Side-chain edits in an antibody Fv modelled against a cyanobacterial nucleotidyltransferase

The target is a nucleotidyltransferase from Cyanophyceae, possibly a single domain of it: MATNRDAEAILDIVDAAQQIQRAVRALTLEAFQSDREKQAAVLYFYIIIGEATKRVSTELRSQFPDIPWRDMAGLRDIAAHQYDRVDLETIWIITQTSIPDLLTRLEPLLEPPEESQ

The starting antibody, numbered sequentially along each chain, is: VH: EVKLQESGPGLVAPSQSLSITCTVSGFSLLDYAVNWVRQPPGKGLEWLGMITRMSLKSYNSALKSRLSISKDNSKSQVFLKMNSLQTDDTARYYCARNLSRGEYFGLDYWGQGTSVTVSS VL: DIELTQSPASLAVSLGQRATISCRASKSVLKNGNEQLFWYQQKPGQPPKLLIYLASNRASGVPDRFWGSGSGTDFTLNIHPVEEEDAATYYCQHGDENVYTFGAGTKLEIK

Folding the sequences together gives this model.
Amino acid sequence: MATNRDAEAILDIVDAAQQIQRAVRALTLEAFQSDREKQAAVLYFYIIIGEATKRVSTELRSQFPDIPWRDMAGLRDIAAHQYDRVDLETIWIITQTSIPDLLTRLEPLLEPPEESQ
Amino acid sequence: EVKLQESGPGLVAPSQSLSITCTVSGFSLLDYAVNWVRQPPGKGLEWLGMITRMSLKSYNSALKSRLSISKDNSKSQVFLKMNSLQTDDTARYYCARNLSRGEYFGLDYWGQGTSVTVSS
Amino acid sequence: DIELTQSPASLAVSLGQRATISCRASKSVLKNGNEQLFWYQQKPGQPPKLLIYLASNRASGVPDRFWGSGSGTDFTLNIHPVEEEDAATYYCQHGDENVYTFGAGTKLEIK
Repeated sequence: MATNRDAEAILDIVDAAQQIQRAVRALTLEAFQSDREKQAAVLYFYIIIGEATKRVSTELRSQFPDIPWRDMAGLRDIAAHQYDRVDLETIWIITQTSIPDLLTRLEPLLEPPEESQ
Repeated sequence: EVKLQESGPGLVAPSQSLSITCTVSGFSLLDYAVNWVRQPPGKGLEWLGMITRMSLKSYNSALKSRLSISKDNSKSQVFLKMNSLQTDDTARYYCARNLSRGEYFGLDYWGQGTSVTVSS
Repeated sequence: DIELTQSPASLAVSLGQRATISCRASKSVLKNGNEQLFWYQQKPGQPPKLLIYLASNRASGVPDRFWGSGSGTDFTLNIHPVEEEDAATYYCQHGDENVYTFGAGTKLEIK
């Protein structure tokens, strides 16, 4: 069961993930590697995902063990630590494969509680 | 029916690059991290690096400048590349899966390994 | 990084006796209530096989004559009674999200 703080953190994660998808829409890897503005935006949103994940309660994390909570928290470090020597191919792969999967796994957390027992 | 299988070149000349592919089945790379470990003949196990469910990477600090790990989730393949090989890189190279989806750092399934000899 | 010191480097044990292998960590391996310490068996010509996870839990299919104990920094693997098929090298291992470390190994021989 999500708390208000958990719900806000989940919404921040989903919004940032969607912003990443919008930022790279219609780009190729080569275009992304040449566009410092897009790179900065994507890395910033990865930092947001990592920080918001740290606000998610242990209780919620244990209810949804299929969500890669530890990896999500680690996104802050890869984006922050590698800004001046960013492994753009890794960022691209995460964006193309892991972000859509993450959004799918987060969908149940966005739904209102059901009243049935 | 979890399986991991390494495929590599066998013999490599000094100063060349090594590429090994780990093909997995019975689980998804989106659900489990994979590690690379090597073992020189007659010696112990040396961790090389890992790639996580979301493609985050970590490397043995002594080897980091020569290592690159990547994966293709859709092909169920993990790749190890090592540059600037020397004879002391002769070893059996294994890929191995993490025990859990992220909280336990043990390795429950291992491939059979592939032997790599670095020799002129 | 955590260092793991295994002792002894080798031992010879008679059939039916107890083998005890020690693994000492340079600092605590406890994380979120779990001892992140693992034991492996490696027979000649084979990959390592997970025996014990989280210090004391037997992996699937591992006989109950193998058991692990310890906490914090001091851990043991016990084998009793030792059988012929237990001749192997045993490794302890620690890991976290950044680095994995193996002990140097302990070779068990049957007298």

All structures and binding effects described here are computed rather than measured.

The first round makes the heavy-chain edit R53M in CDR-H2. The arginine hydrogen-bonds to the target's D66 backbone, rests against P68 and lies near the like-charged R105, while its own backbone bonds to D71. According to the prediction, the variant binds worse than the starting design, which is retained. Methionine preserves the P68 and D71 contacts but cannot donate the bond to D66, and heavy-chain K57 loses its salt bridge to target D87. These losses probably outweigh any relief of repulsion from R105.

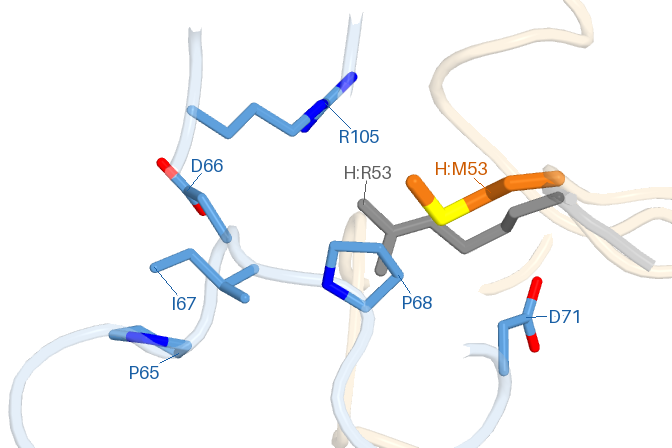
Heavy-chain R53M near target D66, P68, D71 and R105, with the old side chain gray, the new one orange and target residues blue. Each close-up shows one of several predicted models, with close polar atoms joined by dashes; the text counts only contacts that most of the models share.

The next round tests heavy-chain S55V, where the serine only grazes target T90, I93 and I94. The edit is predicted to strengthen binding, and the variant becomes the best design so far. Valine packs against I93 and I94, whose nonpolar helical surface probably suits a branched hydrocarbon better than a hydroxyl.

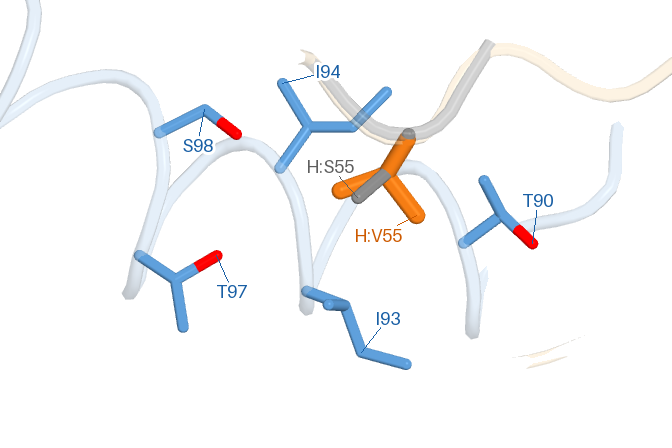
Heavy-chain S55V beside target T90, I93 and I94.

Heavy-chain D31N and T52S are then made together. D31, in CDR-H1, forms a salt bridge with target R105, and T52 hydrogen-bonds to target D71. For this pair, predicted binding is far lower, and both edits are dropped. No reliable bound arrangement emerges. Asparagine removes a complementary charge and serine a methyl group that may orient the hydroxyl, but their effects cannot be separated.

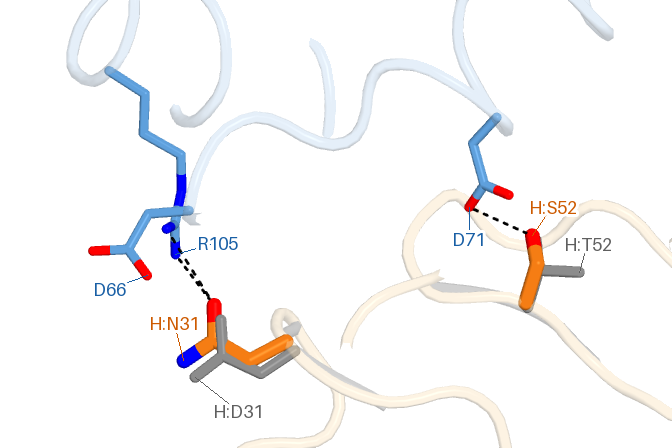
Heavy-chain D31N and T52S with target D66, D71 and R105.

Another pair, heavy-chain L30Y and R53L, replaces a leucine lying against target D101 and the arginine that contacts target D66, P68 and D71. The computed change in binding is a large decrease, so neither is kept. The complex cannot be modelled with confidence. Leucine, like methionine, cannot bond to D66, although the bulky tyrosine could also be responsible.

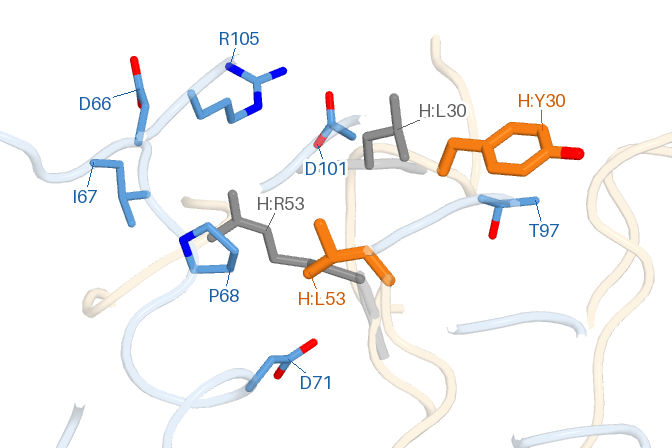
Heavy-chain L30Y and R53L with target D66, P68, D101 and R105.

The following round combines heavy-chain V55S with light-chain K31F. The valine packs against target I93 and I94, whereas the CDR-L1 lysine has no persistent contact. The model has this variant binding far worse than the best design so far, and it is discarded. Serine again only brushes the helix, and phenylalanine finds no steady partner. New contacts arise elsewhere, but heavy-chain G102 loses a backbone hydrogen bond to target R70. The lost valine packing probably contributes, though K31F may share the cost.

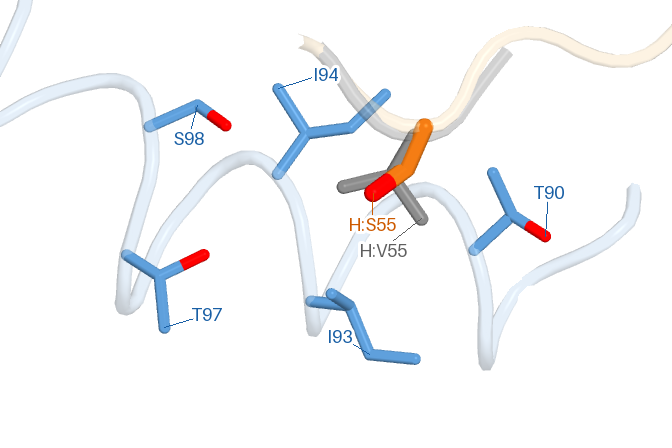
Heavy-chain V55S beside target T90, I93 and I94.

Heavy-chain R53M is next tried with V55 in place, again removing the arginine that reaches target D66 and P68. Its predicted effect is to weaken binding greatly, and the arginine stays. This time methionine contacts only target D71, giving up P68 as well as D66, which may account for the larger penalty.

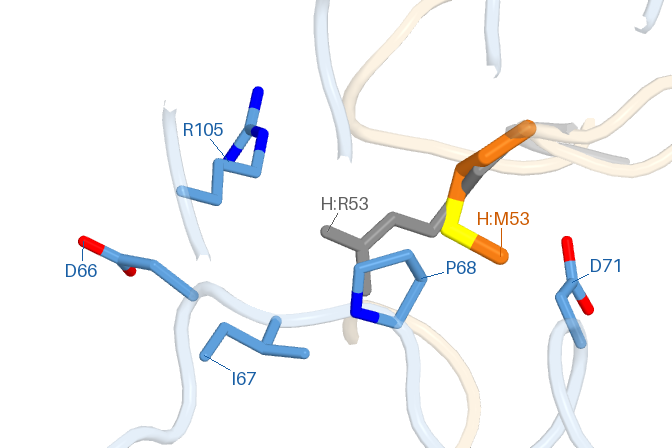
Heavy-chain R53M with target D66, P68, D71 and R105.

Heavy-chain Y59W enlarges a CDR-H2 residue that has no lasting contact with the target. For Y59W, modelled binding is much lower, and the edit is set aside. Tryptophan makes no steady contact either, so the contacts do not explain the result.

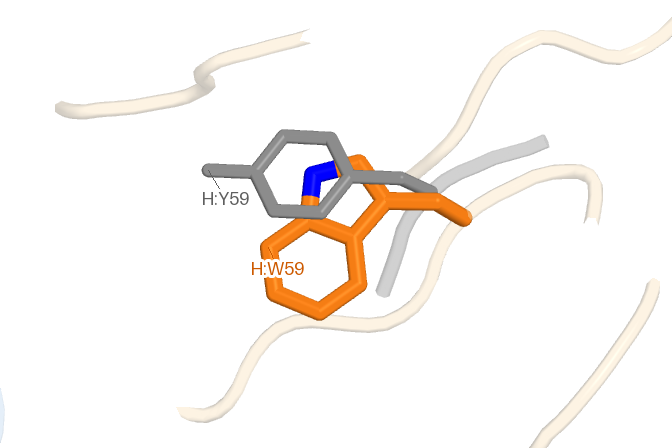
Heavy-chain Y59W, with no target residue close enough to be drawn.

The next edit, heavy-chain L56H, replaces a leucine lying against target D71, G74 and I78. The predicted change is a steep decrease in binding, and leucine is retained. The variant has no dependable placement on the target. Because G74 lacks a side chain, it plausibly leaves a hollow beside I78 that leucine fills better than a flat, polar ring can.

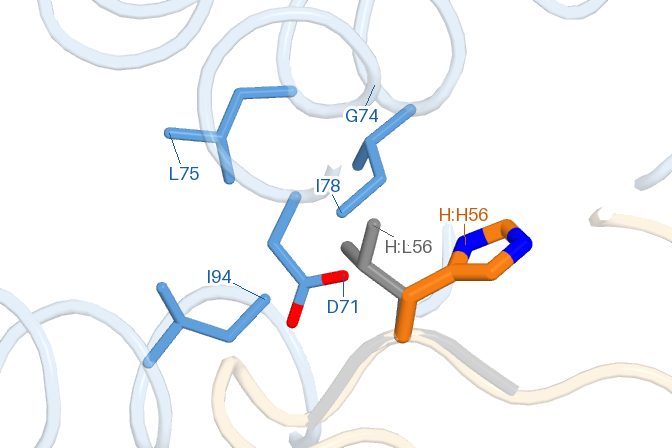
Heavy-chain L56H, laid onto the earlier design's pose, with target D71, G74 and I78.

Heavy-chain L30T alters the CDR-H1 leucine that rests on target D101. According to the prediction, this variant binds better than the best design so far, which it replaces. Threonine hydrogen-bonds to target R105, and heavy-chain M54 gains a backbone bond to target S98. A small polar residue probably fits this charged patch better than leucine does.

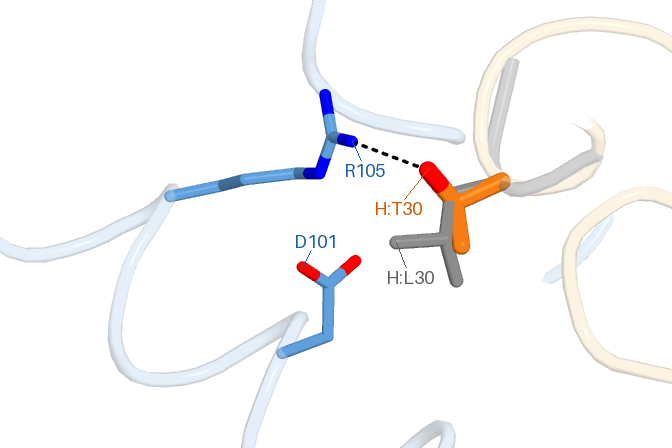
Heavy-chain L30T near target D101 and R105.

The next round pairs heavy-chain N98D in CDR-H3 with light-chain N98F in CDR-L3. Neither asparagine engages the target consistently. Together the edits are expected to strengthen binding, and both are carried forward. The aspartate forms a salt bridge with target R70, and the phenylalanine packs against R70 and G74. Heavy-chain S100, light-chain Y100 and the light-chain E97 backbone also gain hydrogen bonds to R70, while heavy-chain G102 gives up its own. Surrounding this arginine with complementary groups is the likely benefit, but neither edit can be credited alone.

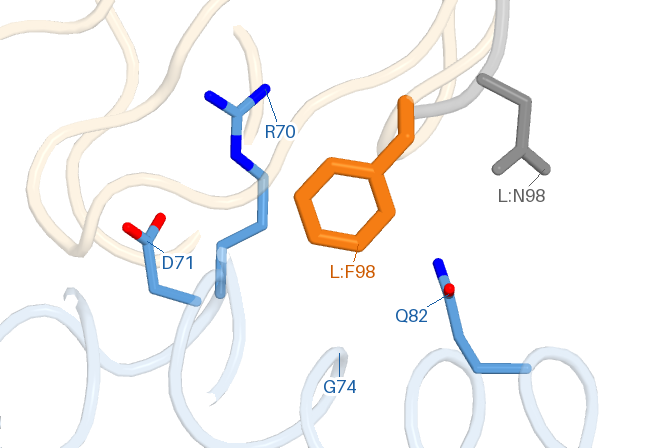
Light-chain N98F with target R70, D71 and G74.

Heavy-chain R53K and V55S follow, replacing the arginine that contacts target D66, P68 and D71 and the valine that now packs against target I93. For this combination, computed binding is far lower, and it is not adopted. Lysine holds only the P68 contact, serine merely skims D71, and heavy-chain M54 comes away from target L102. Positive charge alone seems unable to preserve the arginine's bonds, although the simultaneous loss of valine obscures each edit's share.

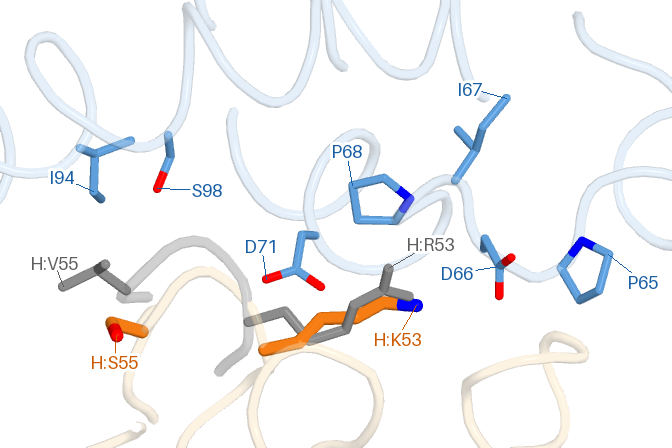
Heavy-chain R53K and V55S with target D66, P68, D71 and I94.

Heavy-chain L56P returns to the leucine seated against target D71, G74 and I78. The modelled change in binding is a large decrease, leaving the best design so far in place. As with histidine, no trustworthy complex is obtained. Proline lacks leucine's nonpolar reach and may also distort the loop.

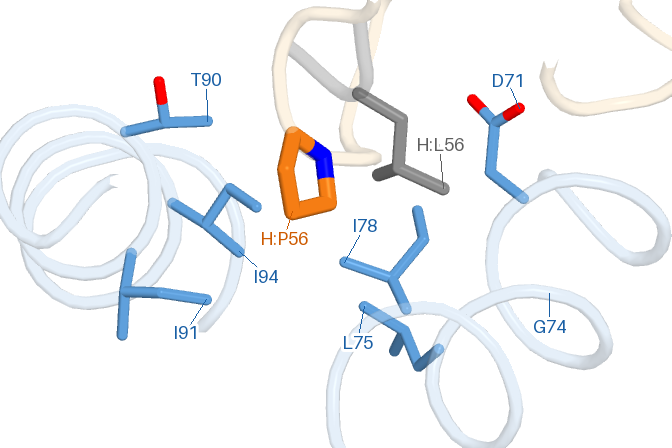
Heavy-chain L56P with target D71, G74 and I78.

Heavy-chain G102L adds a side chain to a CDR-H3 glycine that only lightly touches target W69. The prediction has the variant binding far worse than the best design so far, and glycine is kept. Leucine finds no stable contact, while heavy-chain D98 and S100 and light-chain F98 all lose interactions with target R70. Glycine may permit a loop shape on which this network depends.

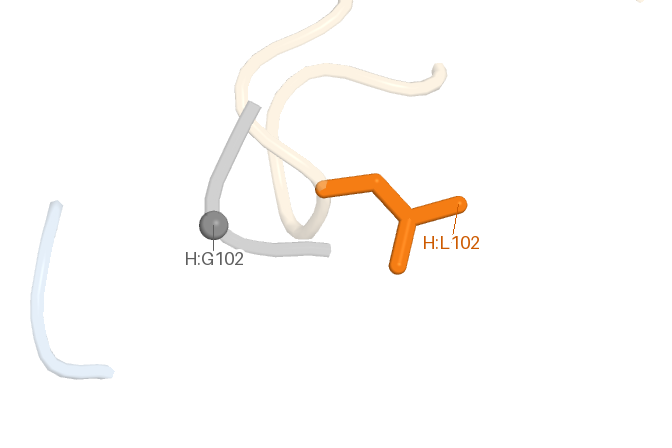
Heavy-chain G102L, with the old binder laid onto the new pose and no target residue close enough to be drawn.

Heavy-chain D98Y and S100Q together replace the aspartate that pairs with target R70 and the serine that bonds to and packs against it. The edits are predicted to weaken binding, and both are dropped. Tyrosine makes no steady contact, and glutamine bonds to target D71 instead. Light-chain F98 and Y100 also release R70, so the new bond probably fails to compensate for the dismantled network.

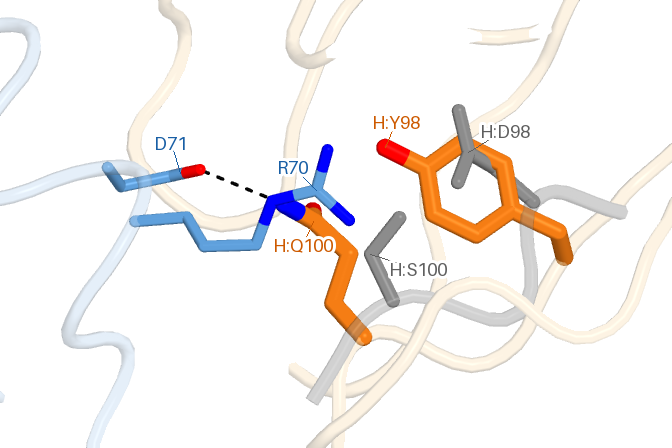
Heavy-chain D98Y and S100Q with target R70 and D71.

Heavy-chain V55I lengthens the valine that packs against target I93. For V55I, predicted binding is about steady, and valine remains. Isoleucine lightly touches several target residues, including T90, I93 and I94, without packing firmly on any, so the extra carbon appears to add little.

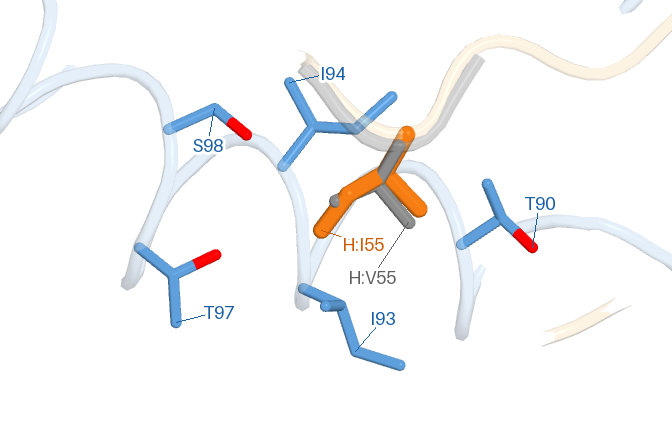
Heavy-chain V55I beside target T90, I93, I94, T97 and S98.

The best design overall carries heavy-chain L30T, S55V and N98D and light-chain N98F. It has a confidently modelled interface and is predicted to bind far better than the starting design. Its sequence is: VH: EVKLQESGPGLVAPSQSLSITCTVSGFSLTDYAVNWVRQPPGKGLEWLGMITRMVLKSYNSALKSRLSISKDNSKSQVFLKMNSLQTDDTARYYCARDLSRGEYFGLDYWGQGTSVTVSS VL: DIELTQSPASLAVSLGQRATISCRASKSVLKNGNEQLFWYQQKPGQPPKLLIYLASNRASGVPDRFWGSGSGTDFTLNIHPVEEEDAATYYCQHGDEFVYTFGAGTKLEIK

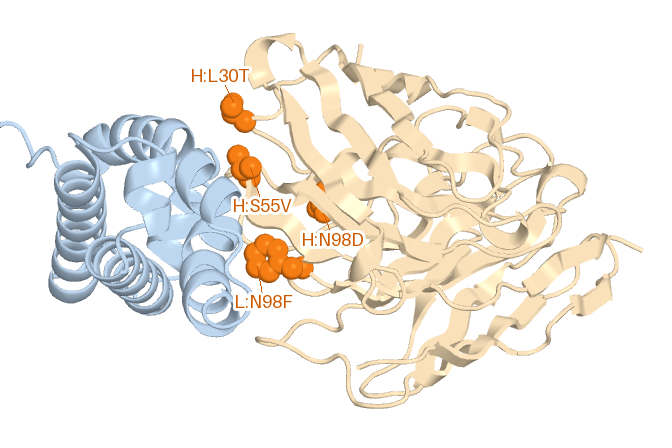
The whole final complex, with the target pale blue, the binder pale orange and the side chains that differ from the start as orange spheres.

Against this target, the predictions favor an interface carried by CDR-H2 and by a network around target R70. In the heavy chain, they favor arginine at 53 to reach the target's D66 backbone, valine or isoleucine at 55 beside target I93, and leucine at 56 against target G74 and I78. Heavy-chain T52 and M54 hold target D71 in the final model, and heavy-chain K57 bonds to target T90. Target R70 is best served by heavy-chain D98 and S100 acting with light-chain E97, F98 and Y100, combining a negative charge, hydrogen-bond acceptors and aromatic packing. Near target R105, the favored design pairs the acidic heavy-chain D31 with a small polar residue at heavy-chain 30, although that threonine's hydrogen bond is not evident in the final model.

The predictions disfavor replacing heavy-chain R53, returning to serine at heavy-chain 55, placing histidine or proline at heavy-chain 56, and breaking up the contacts with target R70. They also argue against leucine at heavy-chain 102 and tryptophan at heavy-chain 59, positions that matter despite having little or no direct contact with the target.